# Fitting a helical minibinder to transmembrane protein 129

How can a small protein cover the greasy parts of a helical surface while also accommodating the charges scattered among them? That was the problem posed by this site on transmembrane protein 129 from Percomorphaceae, where leucines, isoleucines and aromatic rings lay beside glutamates, lysines and arginines.

The target, possibly a single domain of the protein, was: MNSHFRLTYNRTLISTEYAELREKLHAPIRNAANVVIHQTITELFLETFRAQVDLNRPYTLPSGQEVEPCIGCMQAPAGTKLLRLCHAEGADTESECQQCFCRPMWCLSCLGRWFASRQDQQRPETWLSSRVPCPTCRAKFCILDICVVN

The starting minibinder, 73 residues in three helices, was: SDKEILKEIKEKVKELEKLAKEGKYDEVFEVLKEILEIAKESDDPNILIEVLFAMMFVIIVIRREEKEEEQNQ

Structure prediction before any mutation:
Amino acid sequence: MNSHFRLTYNRTLISTEYAELREKLHAPIRNAANVVIHQTITELFLETFRAQVDLNRPYTLPSGQEVEPCIGCMQAPAGTKLLRLCHAEGADTESECQQCFCRPMWCLSCLGRWFASRQDQQRPETWLSSRVPCPTCRAKFCILDICVVN
Amino acid sequence: SDKEILKEIKEKVKELEKLAKEGKYDEVFEVLKEILEIAKESDDPNILIEVLFAMMFVIIVIRREEKEEEQNQ
């Protein structure tokens, strides 16, 4: 079975369905954060954010290192490490994603809330594909660069 | 009701996420089609936002698969 052909076909079909959904949602998207009272759009985003990060490769701490508490909440282990794993197409010398050299300092929930806070609140459809600066060193990263520490 | 529809969509989103983690991309797409079919009947913004994030999840999953194919070629 030709997996490349099937992925191309599915991408086209998904794009059509996405455009129809966006048209249906045009006005409600602009007000969505104000309508979802019991679960904020950030909380809904975090569910999808965690599921995407779970698809990334894990990060193993160097021997002799232990996971520190998250500096954001102090309630959870700092279970995320940023590595430059995304590649800009054709950009060998000018990648917009940057290597972050910080040790693991943030839990996934705090990093996800930071990620959401840097987004256009009127355009939630753009959040998963966006780049944001590391909260500590400001190196730009995207969701593909987030590794769970195991 | 919209609450029951939302619950069904959330369950299917969890199934979709599990299938993606298992690399069963054809099944991911089939579950997404089921989600879209259920959502056609609703104008509830909570439901439509869930569907929007599910679609964005799948779009990024497809991009991951395409990137892996490029690296193996």

Every structure and every shift in binding described here came from computation, with nothing measured at the bench. Each candidate was made from, and compared with, the best design so far, which we will call the working design.

## 1. K21Y/K33V/V51K/V61R

In the starting binder, Lys21 formed a salt bridge with target Asp54 and touched Leu55, while Val51 rested on target Leu21. Lys33 only grazed target Leu13, as Val61 did target Gln52 and Leu55.

Editing all four gave far weaker predicted binding and no reliable pose. Placing a lysine against a leucine may have been costly, but the edits could not be judged separately.

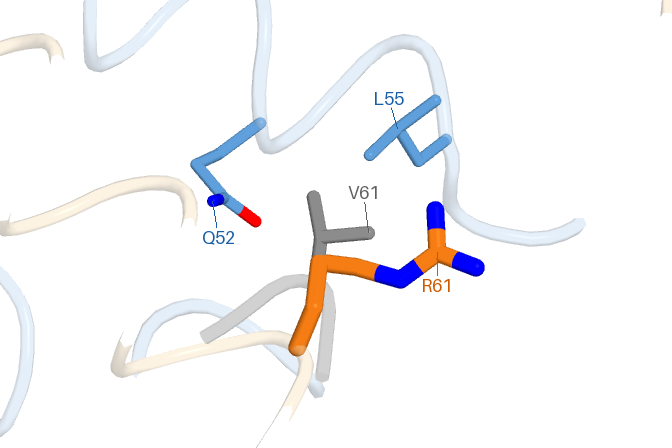
V61R is laid onto the earlier pose near target Gln52 and Leu55, with the old side chain gray, the new one orange and target residues blue. These views use one predicted model apiece and draw its polar contacts as dashes; the description keeps to bonds found in a majority of the models.

## 2. M55W

Next, tryptophan replaced binder Met55, which lay against target Glu17, Tyr18 and Leu21. Predicted affinity was essentially unchanged, and the edit was not kept. The ring retained only Tyr18, and contacts shifted elsewhere, so the extra bulk apparently bought no better fit.

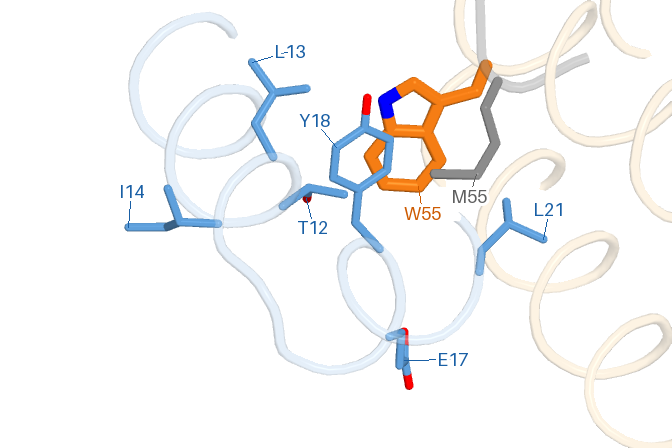
M55W is shown with target Glu17, Tyr18 and Leu21.

## 3. L48E/F53M/I60V/E65R

These edits ran along the binder's third helix. Leu48 touched target Lys24 and Leu25, and Phe53 sat among target Ile41, Leu44, Phe45, Thr48 and Pro124. Farther along, Ile60 met target Gln52 and Leu128, and Glu65 met target Leu7.

The candidate ranked far worse. Glu48 kept only target Leu25, and Met53 only target Leu44 and Phe45. Val60 touched target Gln52 and Ile143, while Arg65 found no lasting partner. A charge beside leucine and the loss of an aromatic ring were both plausible causes.

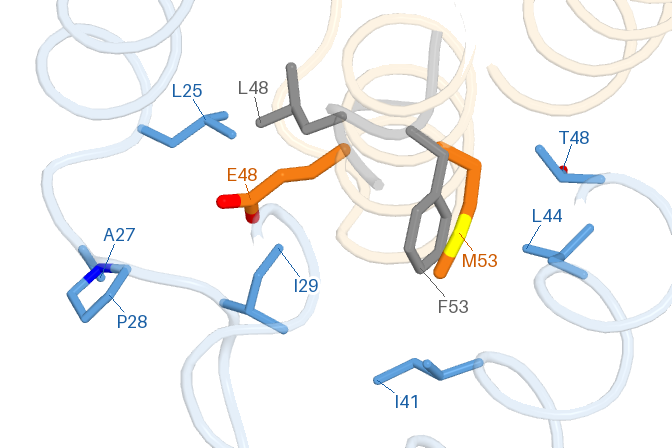
F53M and L48E appear with target Leu25, Ile41, Leu44 and Thr48.

## 4. L52Y

Binder Leu52, on the third helix, touched target Tyr18 and Glu125. Changing it to tyrosine was predicted to destabilize the complex severely. No dependable pose emerged, but one reasonable inference was that a long, rigid ring did not fit the available space.

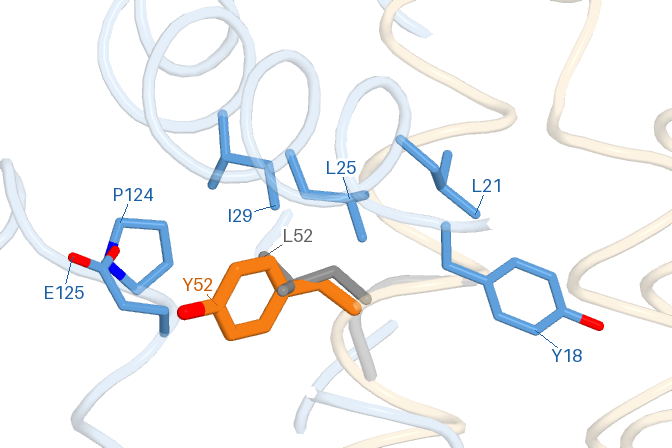
L52Y is shown among target Tyr18, Leu21, Leu25 and Glu125.

## 5. R64P

Here proline replaced binder Arg64, which hydrogen-bonded to target Gln52 and Asn56 and lay along Leu55 and Leu144. Predicted affinity was much lower, and the binder's placement became uncertain. Proline lacks both arginine's reach and a backbone amide hydrogen, so it probably cost contacts and disturbed the third helix as well.

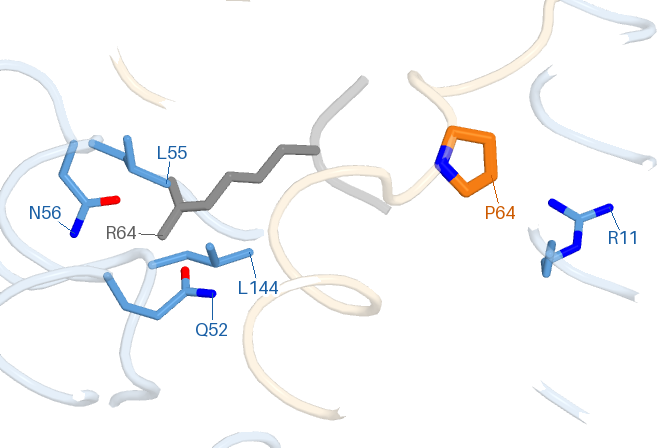
R64P is laid onto the earlier pose beside target Gln52, Leu55, Asn56 and Leu144.

## 6. K21Q/N46T/F57L/I60E

Binder Phe57 lay across target Thr48, Ala51, Gln52 and Leu55. It was edited along with Lys21, the partner of target Asp54; Asn46, which touched target Val36; and Ile60, beside target Gln52 and Leu128.

The combination was computed to be highly unfavorable and gave no trustworthy pose. It removed a ring and a salt bridge and put a charge at a hydrophobic contact, any of which might have hurt.

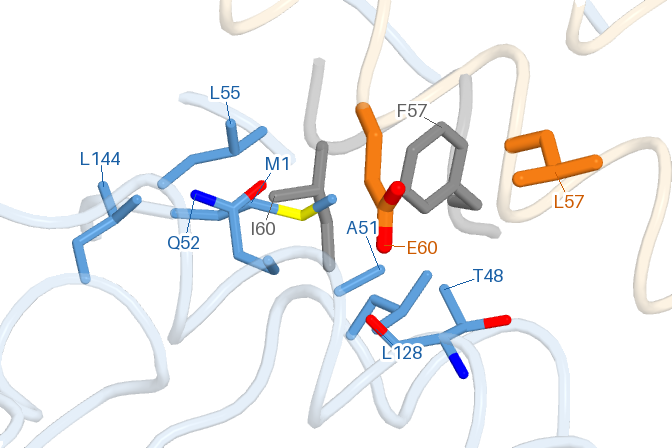
F57L and I60E appear with target Thr48, Gln52, Leu55 and Leu128.

## 7. K40E/L48V/I49W/F57S

The backbone of binder Lys40 hydrogen-bonded to target Lys24. On the third helix, Leu48 met target Lys24 and Leu25, Ile49 met target Ile41, and Phe57 covered the patch around target Ala51.

With these four replaced, predicted binding was much weaker, and the new contacts could not be established. Serine could hardly have covered what phenylalanine did, though crowding by tryptophan was another possibility.

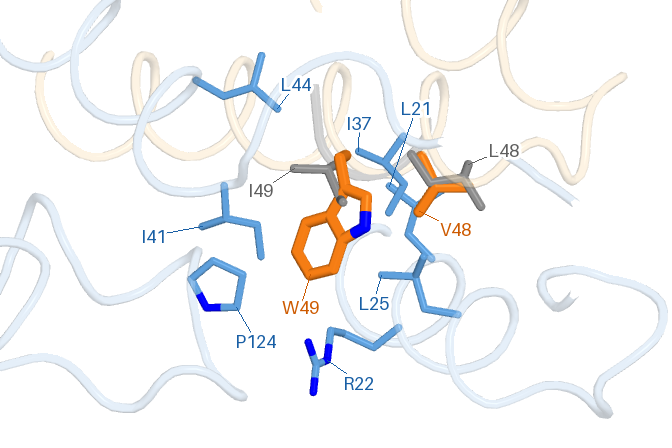
I49W and L48V are drawn near target Leu25, Ile41 and Pro124.

## 8. L48I/F57I/I59L/R63Q

Binder Leu48 and Phe57, with the same partners as before, both became isoleucine. Also edited were Ile59, which rested on target Ile14, and Arg63, which brushed target Ser129.

This candidate ranked far worse and lacked a convincing pose, leaving the starting sequence as the working design. The three hydrophobic positions had stayed hydrophobic, which hinted that shape mattered too, although no single edit could be blamed.

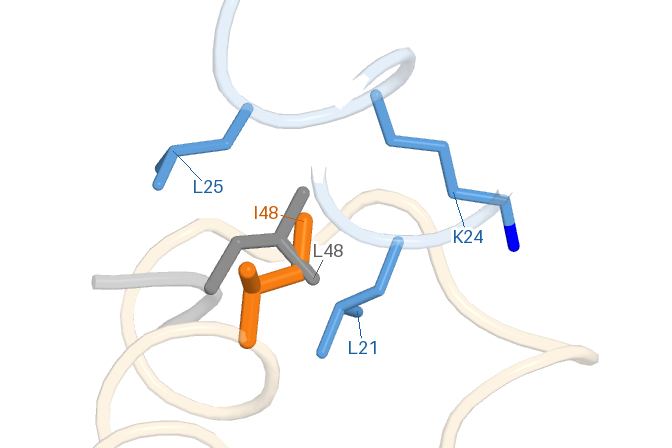
L48I is shown beside target Leu21, Lys24 and Leu25.

## 9. E50R

Binder Glu50, on the third helix, sat close to another negative side chain, target Glu47. Swapping it for arginine was predicted to stabilize the complex, and this became the working design.

Arg50 formed a salt bridge with target Glu47 and leaned on Leu44. Turning repulsion into attraction probably outweighed losses elsewhere, including the hydrogen bond from binder Lys10 to target Gln39.

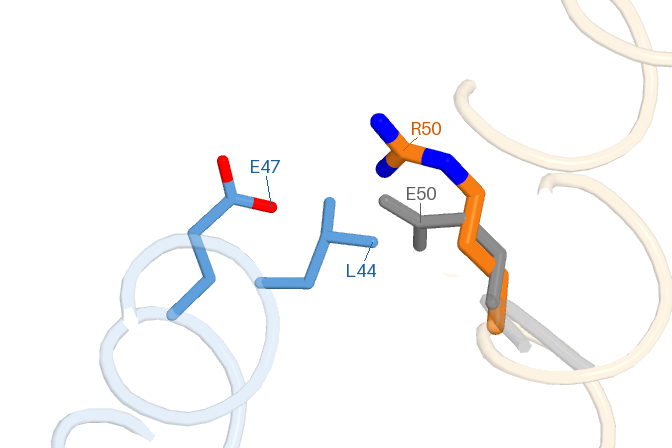
E50R appears with target Leu44 and Glu47.

## 10. F53I

Binder Phe53 now touched target Leu44, Phe45, Thr48 and Pro124. With isoleucine in its place, predicted affinity fell sharply. Of those partners only Thr48 remained, and binder Lys21 also lost its salt bridge to target Asp54. The shorter, branched side chain seemed unable to span this largely hydrophobic pocket.

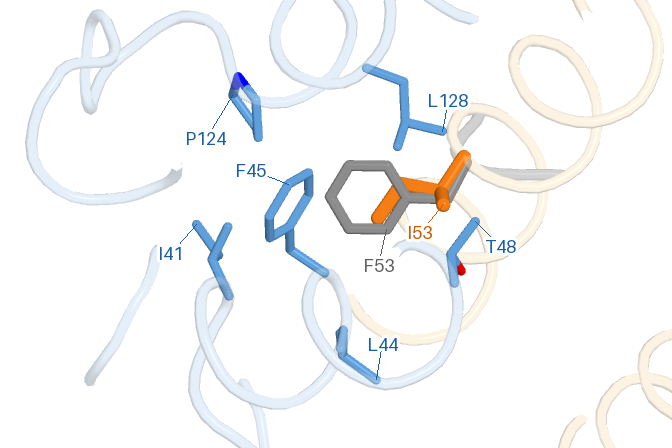
F53I is drawn among target Leu44, Phe45, Thr48 and Pro124.

## 11. F57L

This edit, previously part of a group, now came alone, replacing the binder ring that covered target Thr48, Ala51, Gln52 and Leu55. It was computed to be strongly unfavorable, with no reliable pose. Every candidate lacking Phe57 had fared badly, suggesting that this patch needed a broad, flat face.

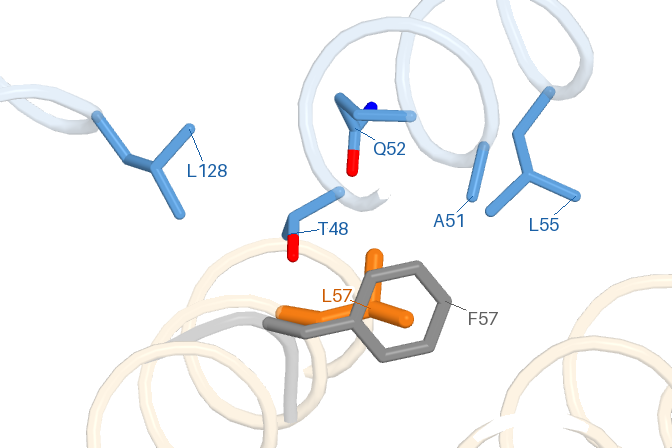
F57L is shown against target Thr48, Ala51, Gln52 and Leu55.

## 12. L52V

In the working design, Leu52 contacted target Tyr18, Leu21, Leu25 and Glu125. With valine there, predicted binding was stronger, and the edit was carried forward alongside E50R.

Val52 kept only target Leu25 and Glu125, but binder Phe53 gained target Ile41 and Trp127, and binder Arg64 regained a hydrogen bond to the backbone of target Gln52. A smaller residue may have let its neighbors settle more closely, which would also fit the result with tyrosine.

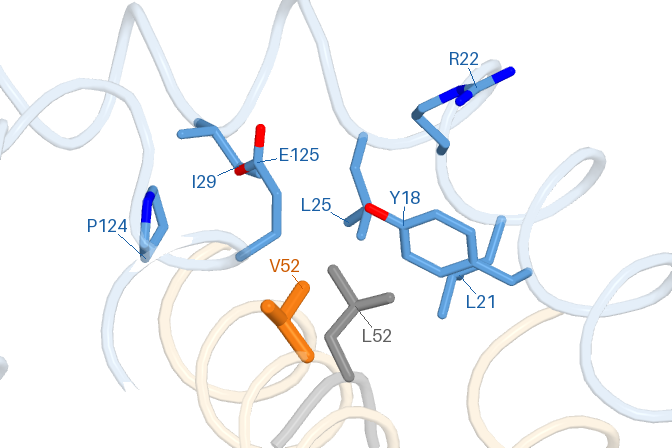
L52V appears among target Tyr18, Leu21, Leu25 and Glu125.

## 13. I60V

Binder Ile60, against target Gln52 and Leu128, was shortened by one carbon. The candidate ranked about the same and was not adopted. Valine reached both partners, so the extra carbon appeared dispensable.

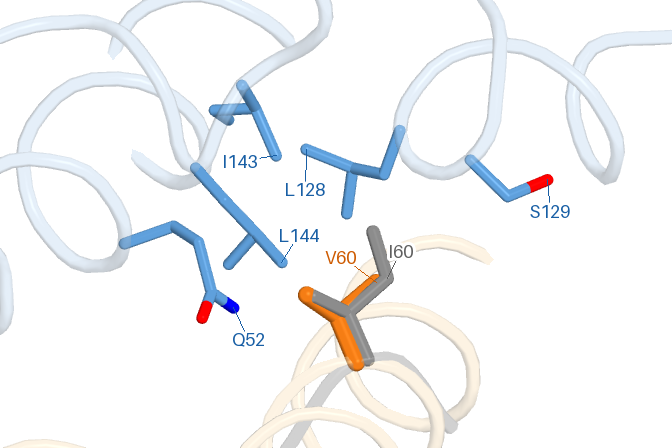
I60V is drawn with target Gln52, Leu128 and Ser129.

## 14. E65L

Leucine replaced binder Glu65, which by now formed a salt bridge with target Arg6 besides touching Leu7. Predicted binding held level, and the working design stayed as it was. Leu65 kept the contact with target Leu7, and binder Ile60 picked up target Ser129. Either the salt bridge was worth little or packing made up for it.

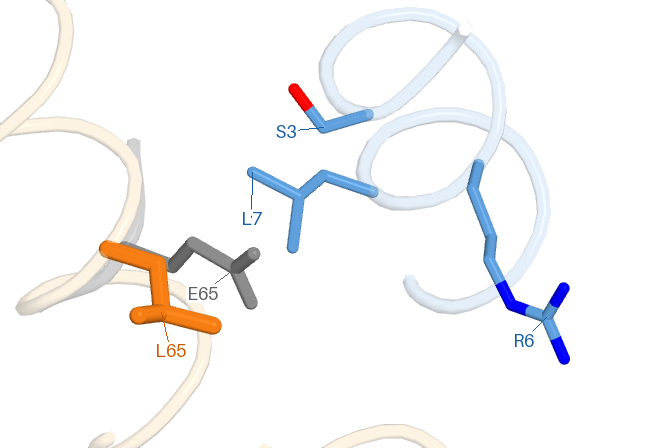
E65L is shown near target Ser3, Arg6 and Leu7.

## 15. I62V/E65P/E69V/Q71E

Toward the binder's C-terminus, Ile62 touched target Arg11, Glu65 met target Arg6 and Leu7, Glu69 hydrogen-bonded to target Ser3, and Gln71 skimmed target His87.

Editing all four left predicted affinity much the same, and none was kept. Val62 made only glancing contact, and the other three had no steady partner. This end of the helix seemed to contribute little, tolerating a proline just one position beyond Arg64.

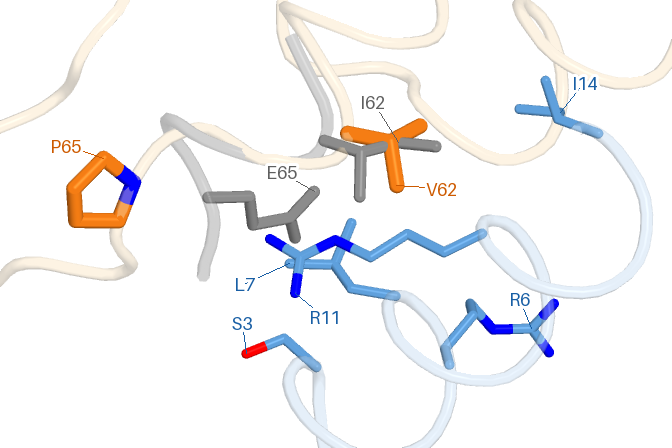
I62V and E65P appear with target Arg6, Leu7 and Arg11.

## 16. E17W/I60V/V61A/E65K

The binder's own Glu17, on its first helix, touched target Ala51. On the third helix, Ile60 met target Gln52 and Leu128, Val61 grazed target Gln52 and Leu55, and Glu65 met target Arg6 and Leu7.

Together the edits were computed to be favorable, and all entered the working design. Trp17 spread across target Glu47, Thr48 and Ala51, and Val60 added target Ser129. Ala61 remained peripheral, and Lys65 had no lasting contact. Binder Ala20 and Lys67 gained target Leu55 and Leu144, respectively, while Arg64 traded its hydrogen bonds with target Gln52 for one to the Leu55 backbone.

The broad tryptophan ring offered a plausible explanation, especially as I60V alone had been neutral, but E17W was never tested by itself.

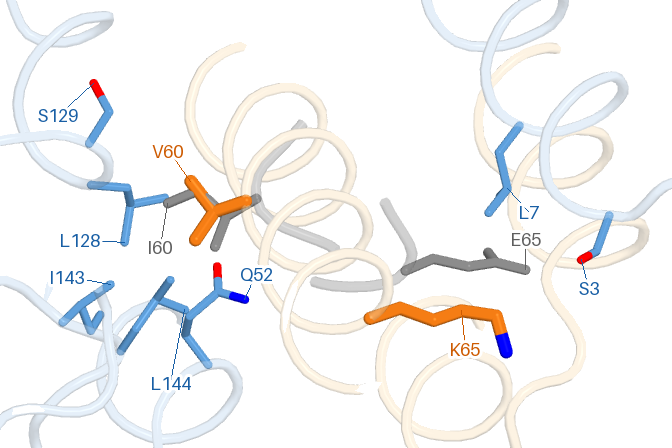
I60V and E65K are drawn with target Leu7, Gln52, Leu128 and Ser129.

## 17. I59P

Proline replaced binder Ile59, which met target Ile14 from the middle of the third helix. The edit was predicted to destabilize the complex greatly and was discarded.

Pro59 made no steady contact, and the binder shifted. Despite some new contacts elsewhere, its Phe57 lost target Thr48 and Ala51, and its Trp17 lost target Glu47. A distorted helix probably displaced both rings.

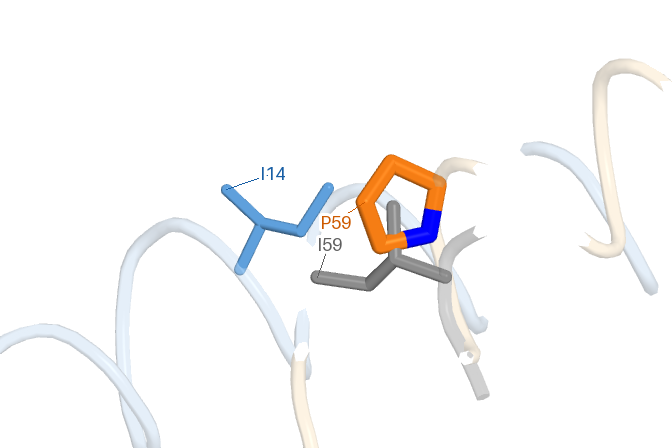
I59P is shown beside target Ile14.

## What this target wanted

The best design overall was candidate 16, which carried E17W/E50R/L52V/I60V/V61A/E65K. It ranked far better than the start, and its interface was predicted with confidence.

Its sequence was: SDKEILKEIKEKVKELWKLAKEGKYDEVFEVLKEILEIAKESDDPNILIRVVFAMMFVIVAIRRKEKEEEQNQ

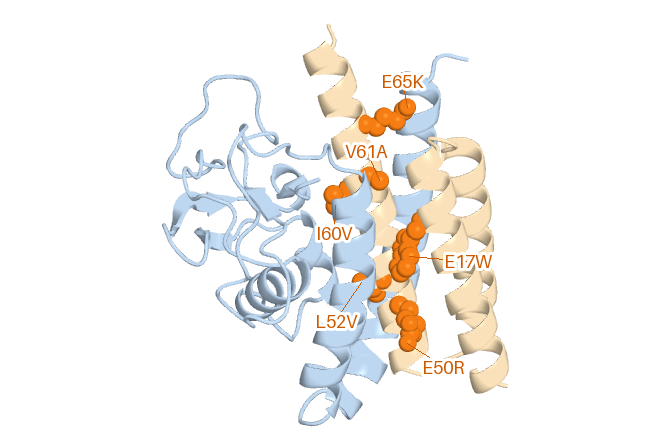
The whole final complex shows the target in pale blue and the binder in pale orange, with side chains that differ from the start as orange spheres.

The predictions favored an interface carried by the binder's third helix, with Phe53 in the pocket around target Leu44 and Phe45 and Phe57 across the patch from target Thr48 to Leu55. Around those rings, they preferred a compact valine at binder position 52 and a positive arginine at 50, opposite target Glu47. Hydrophobic Leu48 and Val51 stayed in place and Trp17 added coverage, although the evidence for these three binder residues came only from grouped edits.

The binder had some latitude elsewhere: methionine or tryptophan at 55, isoleucine or valine at 60, and varied side chains at 65. What the predictions argued against was aliphatic substitutes for either phenylalanine, a bulky ring at 52, a negative charge facing target Glu47, and proline at 59 or 64, where the helix was still closely engaged with the target.